# Mutating an antibody Fv against a phosphopantetheine-binding protein

The target is a phosphopantetheine-binding protein from Rhodococcus sp. BP22.

Target sequence: PELGRKSEFRSPETVQQQKIADVFTELLDGRRIGIDESFFDLGGNSLVATRLVARVNAELGTGLRVLDLFEAPTIEELALRAESSEARGVRPVLGVVERPSVIPLS

Starting Fv, numbered sequentially along each chain: VH: QVQLQESGPGLVKPSETLSLTCTVSGGSLRGYRWSWIRQPPGKGLEWIGYILYRGYTNYNPSLKSRVTISVDTAKNQFSLNLNSVTAADTAVYYCARTPGRSRRRRPYGLPFDVWGQGTPVTVSS VL: DIVMTQSPLSLPVTPGEPASMSCRSSQSPPLLRLLLRPDWYLQKPGQSPQLLIYLTSNRASGVSDRFSGSGSGTNFTLKISRVEAEDVGVYYCMQNLEGPPTFGPGTKVDIK

Structure prediction before any mutation:
Amino acid sequence: PELGRKSEFRSPETVQQQKIADVFTELLDGRRIGIDESFFDLGGNSLVATRLVARVNAELGTGLRVLDLFEAPTIEELALRAESSEARGVRPVLGVVERPSVIPLS
Amino acid sequence: QVQLQESGPGLVKPSETLSLTCTVSGGSLRGYRWSWIRQPPGKGLEWIGYILYRGYTNYNPSLKSRVTISVDTAKNQFSLNLNSVTAADTAVYYCARTPGRSRRRRPYGLPFDVWGQGTPVTVSS
Amino acid sequence: DIVMTQSPLSLPVTPGEPASMSCRSSQSPPLLRLLLRPDWYLQKPGQSPQLLIYLTSNRASGVSDRFSGSGSGTNFTLKISRVEAEDVGVYYCMQNLEGPPTFGPGTKVDIK
Repeated sequence: PELGRKSEFRSPETVQQQKIADVFTELLDGRRIGIDESFFDLGGNSLVATRLVARVNAELGTGLRVLDLFEAPTIEELALRAESSEARGVRPVLGVVERPSVIPLS
Repeated sequence: QVQLQESGPGLVKPSETLSLTCTVSGGSLRGYRWSWIRQPPGKGLEWIGYILYRGYTNYNPSLKSRVTISVDTAKNQFSLNLNSVTAADTAVYYCARTPGRSRRRRPYGLPFDVWGQGTPVTVSS
Repeated sequence: DIVMTQSPLSLPVTPGEPASMSCRSSQSPPLLRLLLRPDWYLQKPGQSPQLLIYLTSNRASGVSDRFSGSGSGTNFTLKISRVEAEDVGVYYCMQNLEGPPTFGPGTKVDIK
């Protein structure tokens, strides 16, 4: 069988993973971050976690909670959690949507 | 099974650098946080910092300006340097490991599951 | 930093009797209180600390079922159902959820 552990650096493999990786890199001091490395092992804390979740939700149109990051603290795990997230908190439209001048009022 | 053993000088002069090495046997460095923890005589435990296999470090803010932790993967060792020591740095120094938060079953902080024997260090003129 | 406190600091015990000690965390954001699951360590005289209980209530490998942990939020308890002479030592609780890992001051258990 294949090796049972991931011992090499792992780059993002999907568009969602790449978007999450970009947020990780921005909020954690600028190093290459493998998709199997934990936000909290790399210096993340609950304040930065709140910012990360908000940014990921905006980028992906998802409803992740900060608890989701504590339970799924790697890029690859959070991406899986994000795929199953349907909710958007208190904003029922897709992410933050400004009202364009041409959208009819019902 | 995995064992950790501290080594280094037991006596250090004030203002000098305390240097200790932890040798890891029976297991890989990958996947764990490798910590230094100290205990002054008759007192409690204070975490100093950890290093990951790939070199990322995280230090106790109370000590950060004086602490460097490094890893030597060829020797399966990690080391502590504590600069500018004073009598307040007299303690038993332990190395210990914690599973990394990237391992399965990981949403919460994880324990120091393996400890070294500890090495006493006295800072004295 | 999350401050861990322990009570009592000294606990004289009689072999064969139960014993109980507590650990409390400082005020934390509500999410951190939801996720806090301290570990417990025993440091026997002259020895390094050894893991006893992890994540509030799970016994480490080889630990007697006389030990049990419980609690939630900011309040946690370690119990010994029947104290034995070998249980003497200092019991530390520790959090490793947020910021630097921090230990409580310890509960010193002695035979009276």

Every structure and every effect on binding below comes from computation, not experiment.

## 1. Heavy Pro107Leu

Given heavy Pro107Leu, the Fv is predicted to bind worse. This CDR-H3 proline rests against target Phe70 and Glu71, whereas leucine only grazes Phe70. Heavy Arg106 and Tyr108 pick up those partners, but heavy Arg101 loses target Phe40 and light Leu31 loses target Phe70. The rigid proline probably helps shape the loop, and the starting Fv remains the working design.

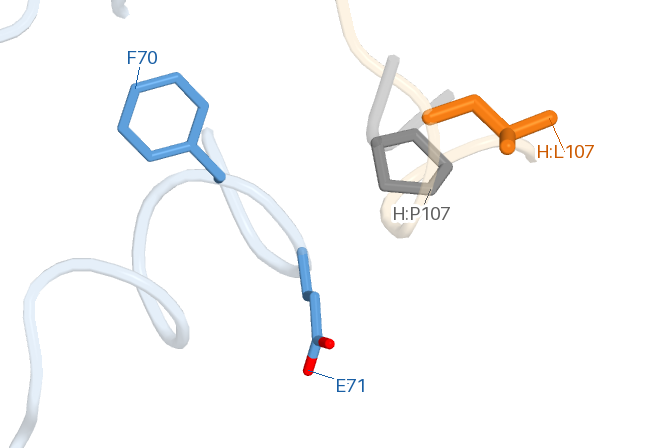
Heavy Pro107Leu beside target Phe70 and Glu71, with the old side chain in gray, the new one in orange and target residues in blue. Only one of the repeated predictions is pictured each time, with dashes for its possible hydrogen bonds; the discussion ignores those that don't recur across predictions.

## 2. Light Leu35Ile

Following light Leu35Ile, modelled binding is weaker. Leucine here in CDR-L1 spans two hydrophobic residues on a target helix, Leu67 and Phe70, while isoleucine reaches only Phe70. The two side chains are the same size, so branching closer to the backbone is the likely problem. Leucine stays.

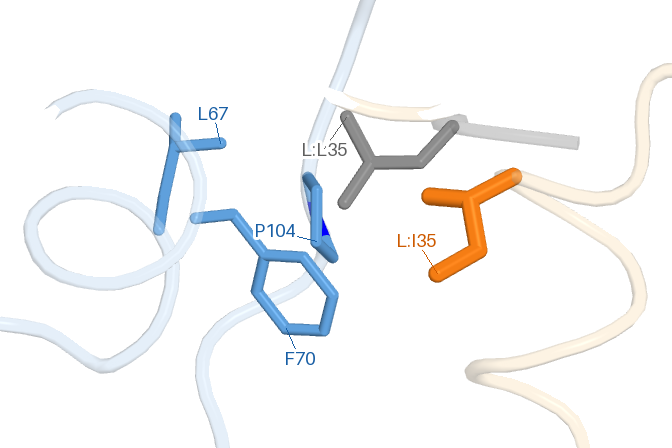
Light Leu35Ile with target Leu67 and Phe70.

## 3. Heavy Leu52Asp and Tyr108Pro

With heavy Leu52Asp and Tyr108Pro, the complex is expected to form far less readily, and no reliable binding pose emerges. Heavy Leu52 in CDR-H2 lies against target Asp41, so an aspartate there would plausibly be repelled. Heavy Tyr108 in CDR-H3 has no stable contact to lose, though proline could alter the loop. This variant cannot separate the two effects and is dropped.

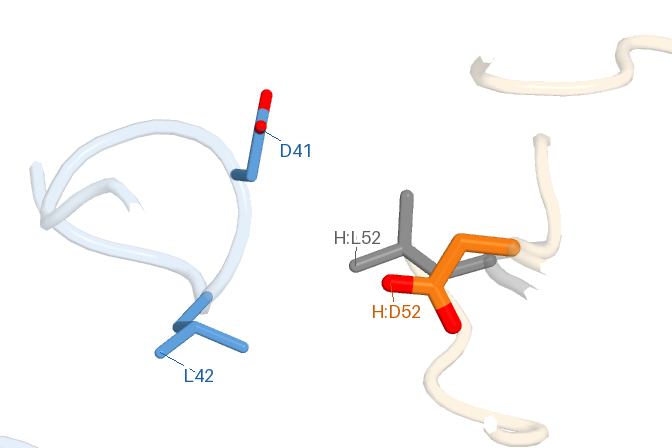
Heavy Leu52Asp, overlaid on the earlier design's pose, near target Asp41 and Leu42.

## 4. Heavy Leu52Phe and light Leu32Thr

The computed effect of heavy Leu52Phe with light Leu32Thr is strongly unfavorable. The phenylalanine still touches target Asp41 and adds Leu42, although heavy Tyr56 loses its hydrogen bond to the target Gly43 backbone. In CDR-L1, the smaller, more polar threonine gives up leucine's packing against target Ser46 and Phe70. Either change could be responsible, and neither is kept.

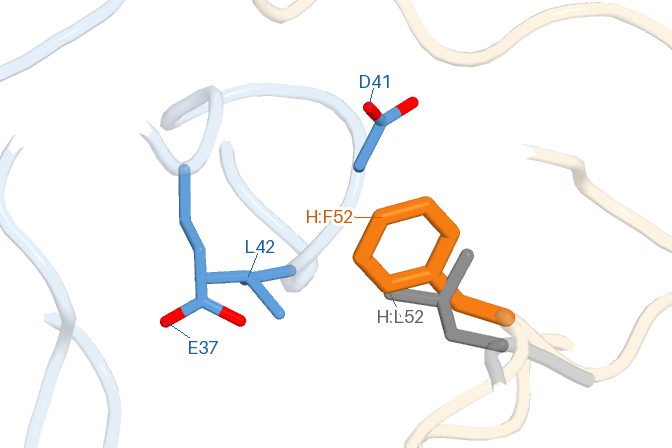
Heavy Leu52Phe with target Glu37, Asp41 and Leu42.

## 5. Light Leu32Ala and Leu97Glu

Relative to the working design, light Leu32Ala with Leu97Glu greatly weakens the predicted association. The variant cannot be placed on the target with confidence, so only the old contacts offer clues. Both leucines, in CDR-L1 and CDR-L3 respectively, touch target Phe70. Shortening one and charging the other probably strips hydrophobic cover from that ring. Both leucines stay.

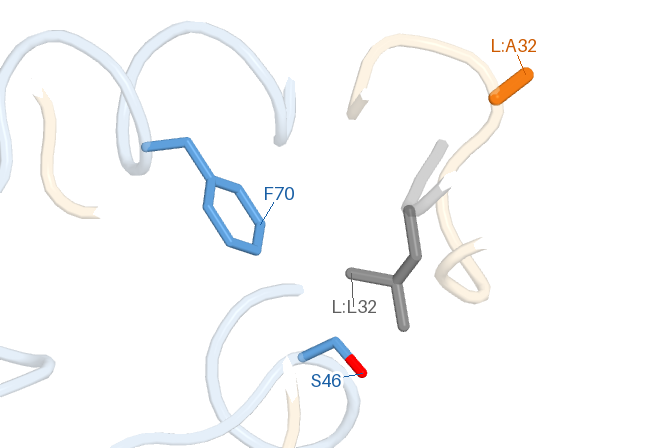
Light Leu32Ala, overlaid on the earlier design's pose, near target Ser46 and Phe70.

## 6. Heavy Gly100Leu and Tyr108Pro

After heavy Gly100Leu and Tyr108Pro, the target is expected to be bound better than by the working design. Both sit in CDR-H3. Leucine packs against target Asp41, which glycine hardly reaches, and proline brushes target Phe70, where tyrosine makes no lasting contact.

Elsewhere, heavy Arg101 gains a hydrogen bond to the target Phe70 backbone, heavy Arg54 moves from target Glu8 to Arg32 and Glu37, and heavy Leu52 slips off target Asp41. The gain could reflect packing or a reshaped loop, so this comparison credits neither mutation alone. Both enter the working design.

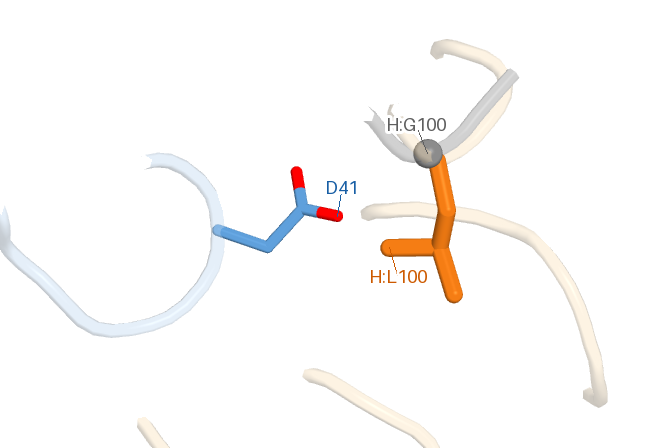
Heavy Gly100Leu beside target Asp41.

## 7. Heavy Arg33Glu and Arg103Lys

If the Fv carries heavy Arg33Glu and Arg103Lys, it is predicted to bind far worse, with no dependable pose. Heavy Arg33 in CDR-H1 forms a salt bridge with target Asp41 and a hydrogen bond to the Phe40 backbone. Heavy Arg103 in CDR-H3 only skims target Glu77, and lysine preserves its charge. The charge reversal is therefore the likelier cause, though it is not tested alone. The pair is dropped.

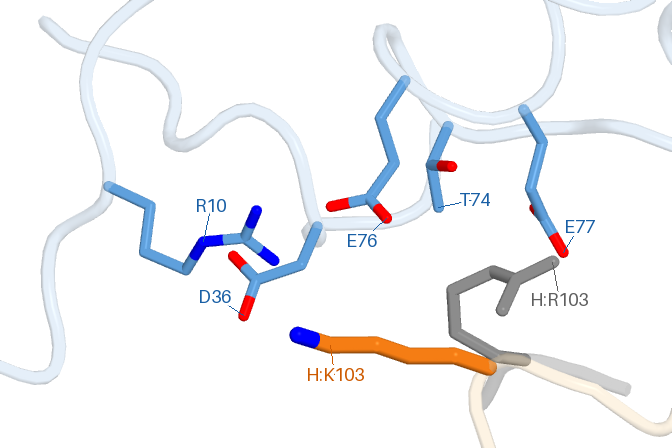
Heavy Arg103Lys, overlaid on the earlier design's pose, near target Asp36, Glu76 and Glu77.

## 8. Heavy Arg54Lys and light Leu97Phe

Following heavy Arg54Lys and light Leu97Phe, modelled binding is much weaker. The CDR-H2 arginine touches target Phe9, hydrogen-bonds to the Arg32 backbone and forms a salt bridge with Glu37. Lysine keeps the charge but makes only glancing contact with target Glu8 and Glu37. Meanwhile, light Phe97 loses leucine's hold on target Phe70. Both swaps look conservative, yet both shed contacts, and neither is kept.

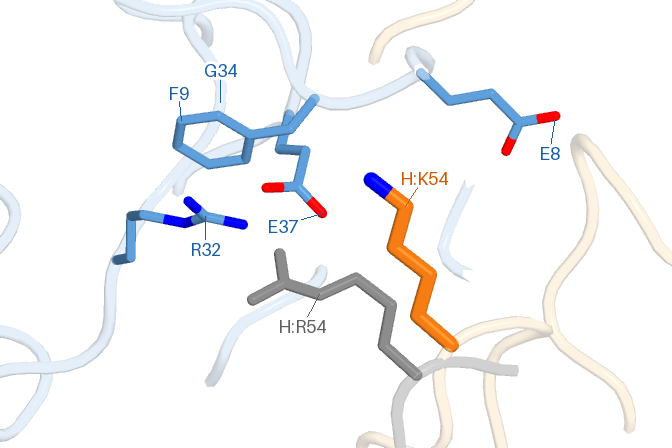
Heavy Arg54Lys with target Glu8, Phe9, Arg32 and Glu37.

## 9. Light Pro29Asp and Glu98Asp

With light Pro29Asp and Glu98Asp, the complex is predicted to form more readily. Position 29 in CDR-L1 has no persistent target contact before or after. In CDR-L3, aspartate retains glutamate's hydrogen bonds to the backbone and side chain of target Ser46 while letting go of Asn45.

Heavy Leu52 also returns to target Asp41, and the heavy Ser102 backbone gains a hydrogen bond to that residue. The shorter acid may let the Fv settle better, although an indirect effect of light Asp29 is possible. Both are carried forward.

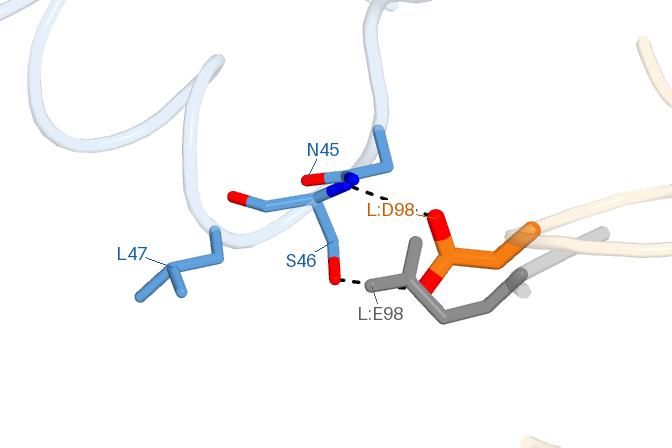
Light Glu98Asp with target Asn45, Ser46 and Leu47.

## 10. Heavy Tyr56Met

The computed effect of heavy Tyr56Met is about neutral. This CDR-H2 tyrosine lies against target Arg31 and Leu42 and hydrogen-bonds to the Leu42 and Gly43 backbone. Methionine keeps only the Leu42 packing, and heavy Arg54 stops packing against target Glu37. The contacts do not explain why these losses cost so little. Tyrosine stays.

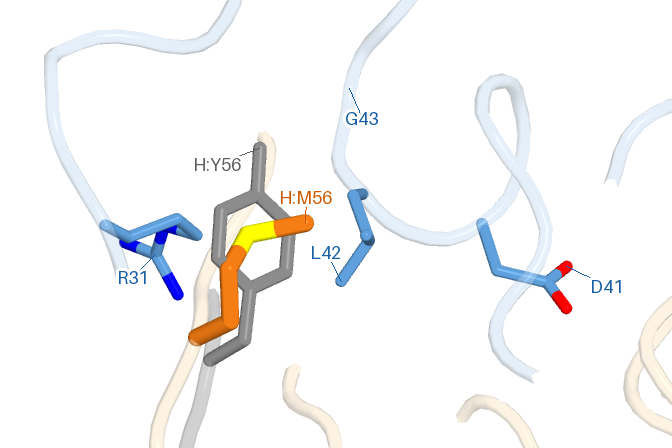
Heavy Tyr56Met with target Arg31, Leu42 and Gly43.

## 11. Heavy Arg33His

Compared with the working design, heavy Arg33His sharply weakens the modelled association. Histidine still touches target Asp41 and bonds to its backbone, but the salt bridge and the hydrogen bond to target Phe40 disappear. Heavy Leu52 also loses target Asp41. Histidine is shorter and mostly uncharged, which suggests that this site needs arginine's reach and positive charge. Arginine is retained.

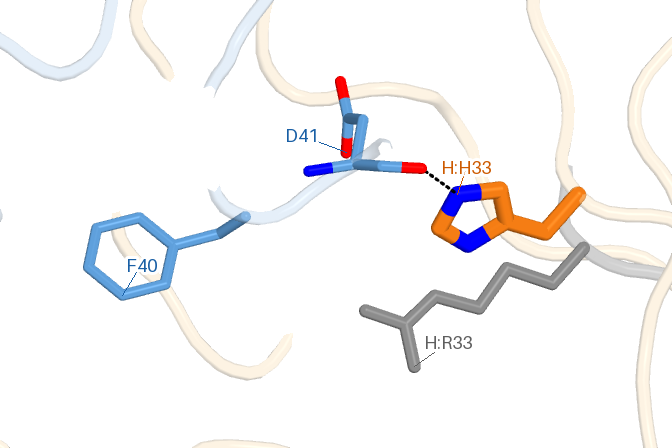
Heavy Arg33His beside target Phe40 and Asp41.

## 12. Heavy Tyr56Phe

After heavy Tyr56Phe, the target is expected to be bound about as well as before. Removing the hydroxyl removes the backbone hydrogen bonds, while the ring lies against target Arg31, Leu42 and Gly43. Tyrosine, methionine and phenylalanine all touch Leu42, so that hydrophobic contact may be enough here. The working design is unchanged.

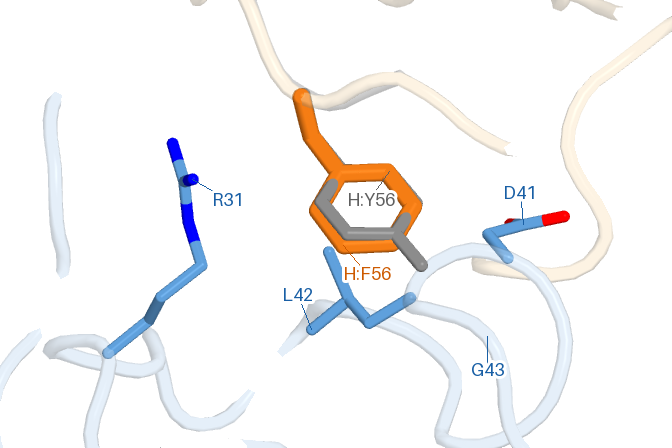
Heavy Tyr56Phe with target Arg31, Leu42 and Gly43.

## 13. Heavy Tyr50Gly

Given heavy Tyr50Gly, the Fv is predicted to bind worse. The CDR-H2 tyrosine hydrogen-bonds to the target Asp41 backbone, and glycine offers no replacement. Among other rearrangements, heavy Arg33 loses both its salt bridge to target Asp41 and its bond to Phe40. The tyrosine therefore seems to help position that arginine, and it stays.

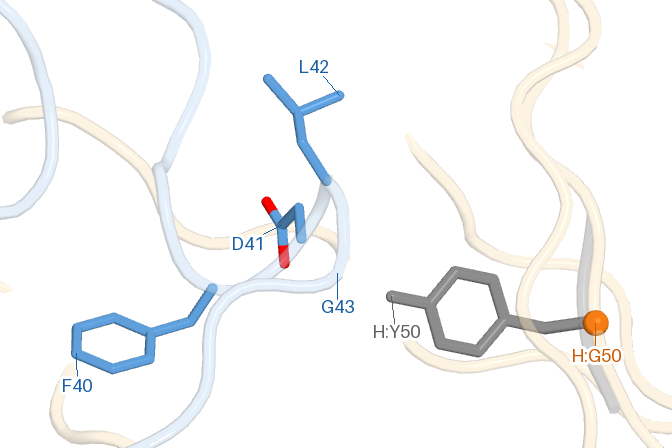
Heavy Tyr50Gly with target Phe40, Asp41, Leu42 and Gly43.

## 14. Light Asp98Leu

Following light Asp98Leu, computed binding is far weaker. Leucine touches target Phe40, Asn45, Ser46 and Phe70, but its side chain cannot make aspartate's hydrogen bonds to Ser46. Heavy Leu52, Arg101 and Ser102 also lose contacts at target Phe40 or Asp41. Broader packing apparently cannot replace this polar anchor, so aspartate remains.

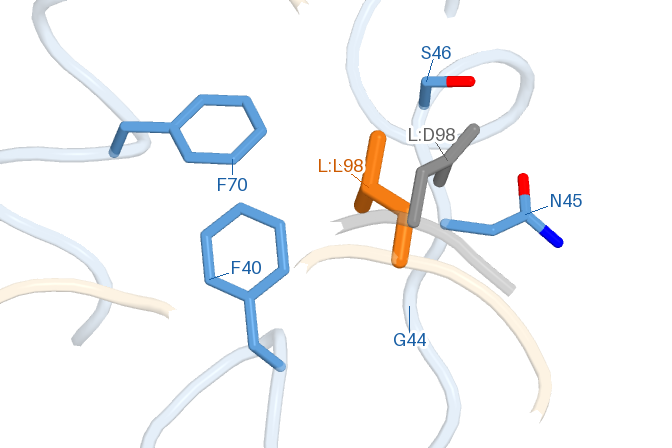
Light Asp98Leu with target Phe40, Asn45, Ser46 and Phe70.

## 15. Heavy Arg30Gly and Tyr50Phe

With heavy Arg30Gly and Tyr50Phe, the complex is expected to form much less readily. Glycine removes a salt bridge from CDR-H1 to target Glu8. Phenylalanine touches target Asp41 but lacks the hydroxyl that bonds to its backbone. The pose shifts, and other contacts with target Phe40, Asp41 and Phe70 fall away. Either lost polar link could underlie the shift, and both mutations are discarded.

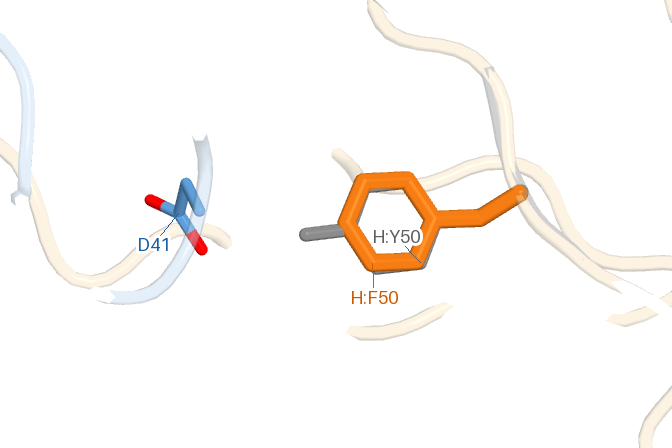
Heavy Tyr50Phe beside target Asp41, with the old binder overlaid on the new pose.

## 16. Heavy Leu100Gly

The predicted effect of heavy Leu100Gly is favorable. Restoring glycine gives up most of the direct contact with target Asp41, but heavy Ser102 gains hydrogen bonds to Asp41 and the target Ser38 backbone. Heavy Arg101 moves its packing from target Phe40 to Pro73. Glycine's small size or flexibility probably lets CDR-H3 fit more closely.

The reversion joins the working design. It hints that heavy Pro108 drives the gain in variant 6, although the light chain differs between the two comparisons.

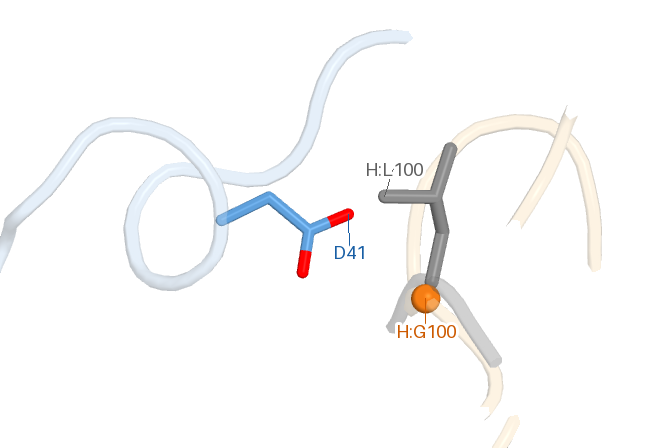
Heavy Leu100Gly beside target Asp41.

## 17. Heavy Arg101Tyr and light Asp98Glu

Relative to the working design, heavy Arg101Tyr with light Asp98Glu greatly weakens the predicted association. In CDR-H3, tyrosine keeps the backbone-mediated bond to target Asp41 and touches Ser38 and Pro73, but loses arginine's bond to the target Phe70 backbone. Neighboring heavy Ser102 loses contacts with target Glu37, Ser38 and Asp41. Light Glu98 still bonds to the target Ser46 side chain, but not to its backbone. Both mutations may contribute, and neither is kept.

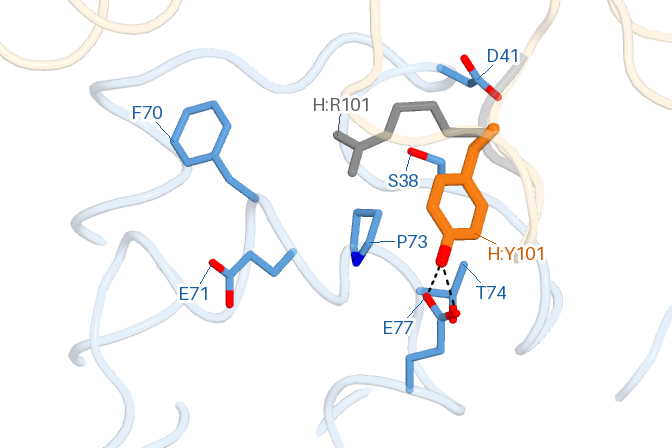
Heavy Arg101Tyr with target Ser38, Asp41, Phe70 and Pro73.

## The resulting design and what the target wants

The best design is variant 16, which is predicted to bind far better than the starting Fv and has a confidently modelled interface. It carries heavy Tyr108Pro, light Pro29Asp and light Glu98Asp.

Final Fv: VH: QVQLQESGPGLVKPSETLSLTCTVSGGSLRGYRWSWIRQPPGKGLEWIGYILYRGYTNYNPSLKSRVTISVDTAKNQFSLNLNSVTAADTAVYYCARTPGRSRRRRPPGLPFDVWGQGTPVTVSS VL: DIVMTQSPLSLPVTPGEPASMSCRSSQSDPLLRLLLRPDWYLQKPGQSPQLLIYLTSNRASGVSDRFSGSGSGTNFTLKISRVEAEDVGVYYCMQNLDGPPTFGPGTKVDIK

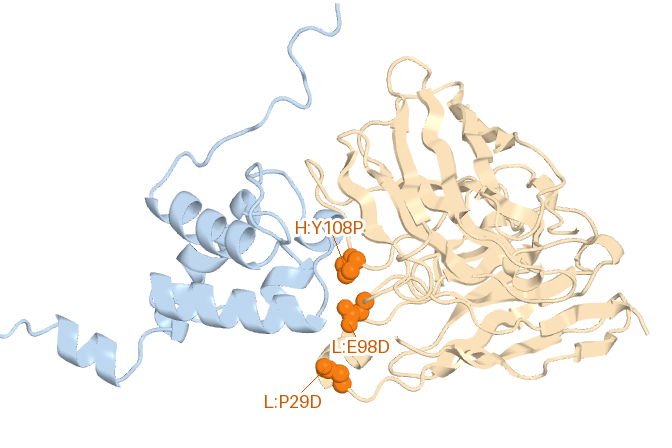
The whole final complex, with the target in pale blue, the binder in pale orange and side chains that differ from the start as orange spheres.

Around target Asp41, the predictions favor a polar network: a long, positive arginine at heavy 33, tyrosine at heavy 50, and hydrogen bonds from heavy Arg101 and Ser102, with heavy Leu52 packed alongside. CDR-H3 fares best with glycine at 100 and prolines at 107 and 108, probably for reasons of loop shape. Heavy 56 is more forgiving, accepting tyrosine, phenylalanine or methionine.

Over target Phe70 and the nearby Val66 and Leu67, they favor a hydrophobic cluster of light Leu31, Leu32, Leu35 and Leu97. Target Ser46 calls for a hydrogen-bond acceptor at light 98, which is aspartate in the best design.

They argue against placing acids beside target Asp41, against shrinking, charging or reshaping the leucines around target Phe70, and against trading the hydrogen bonds at target Ser46 for hydrophobic bulk. The warning about acids and most of the leucine preferences rest on paired mutations, so they are less certain than the preferences at heavy 33 and 107 or light 35, each of which has a single mutation behind it.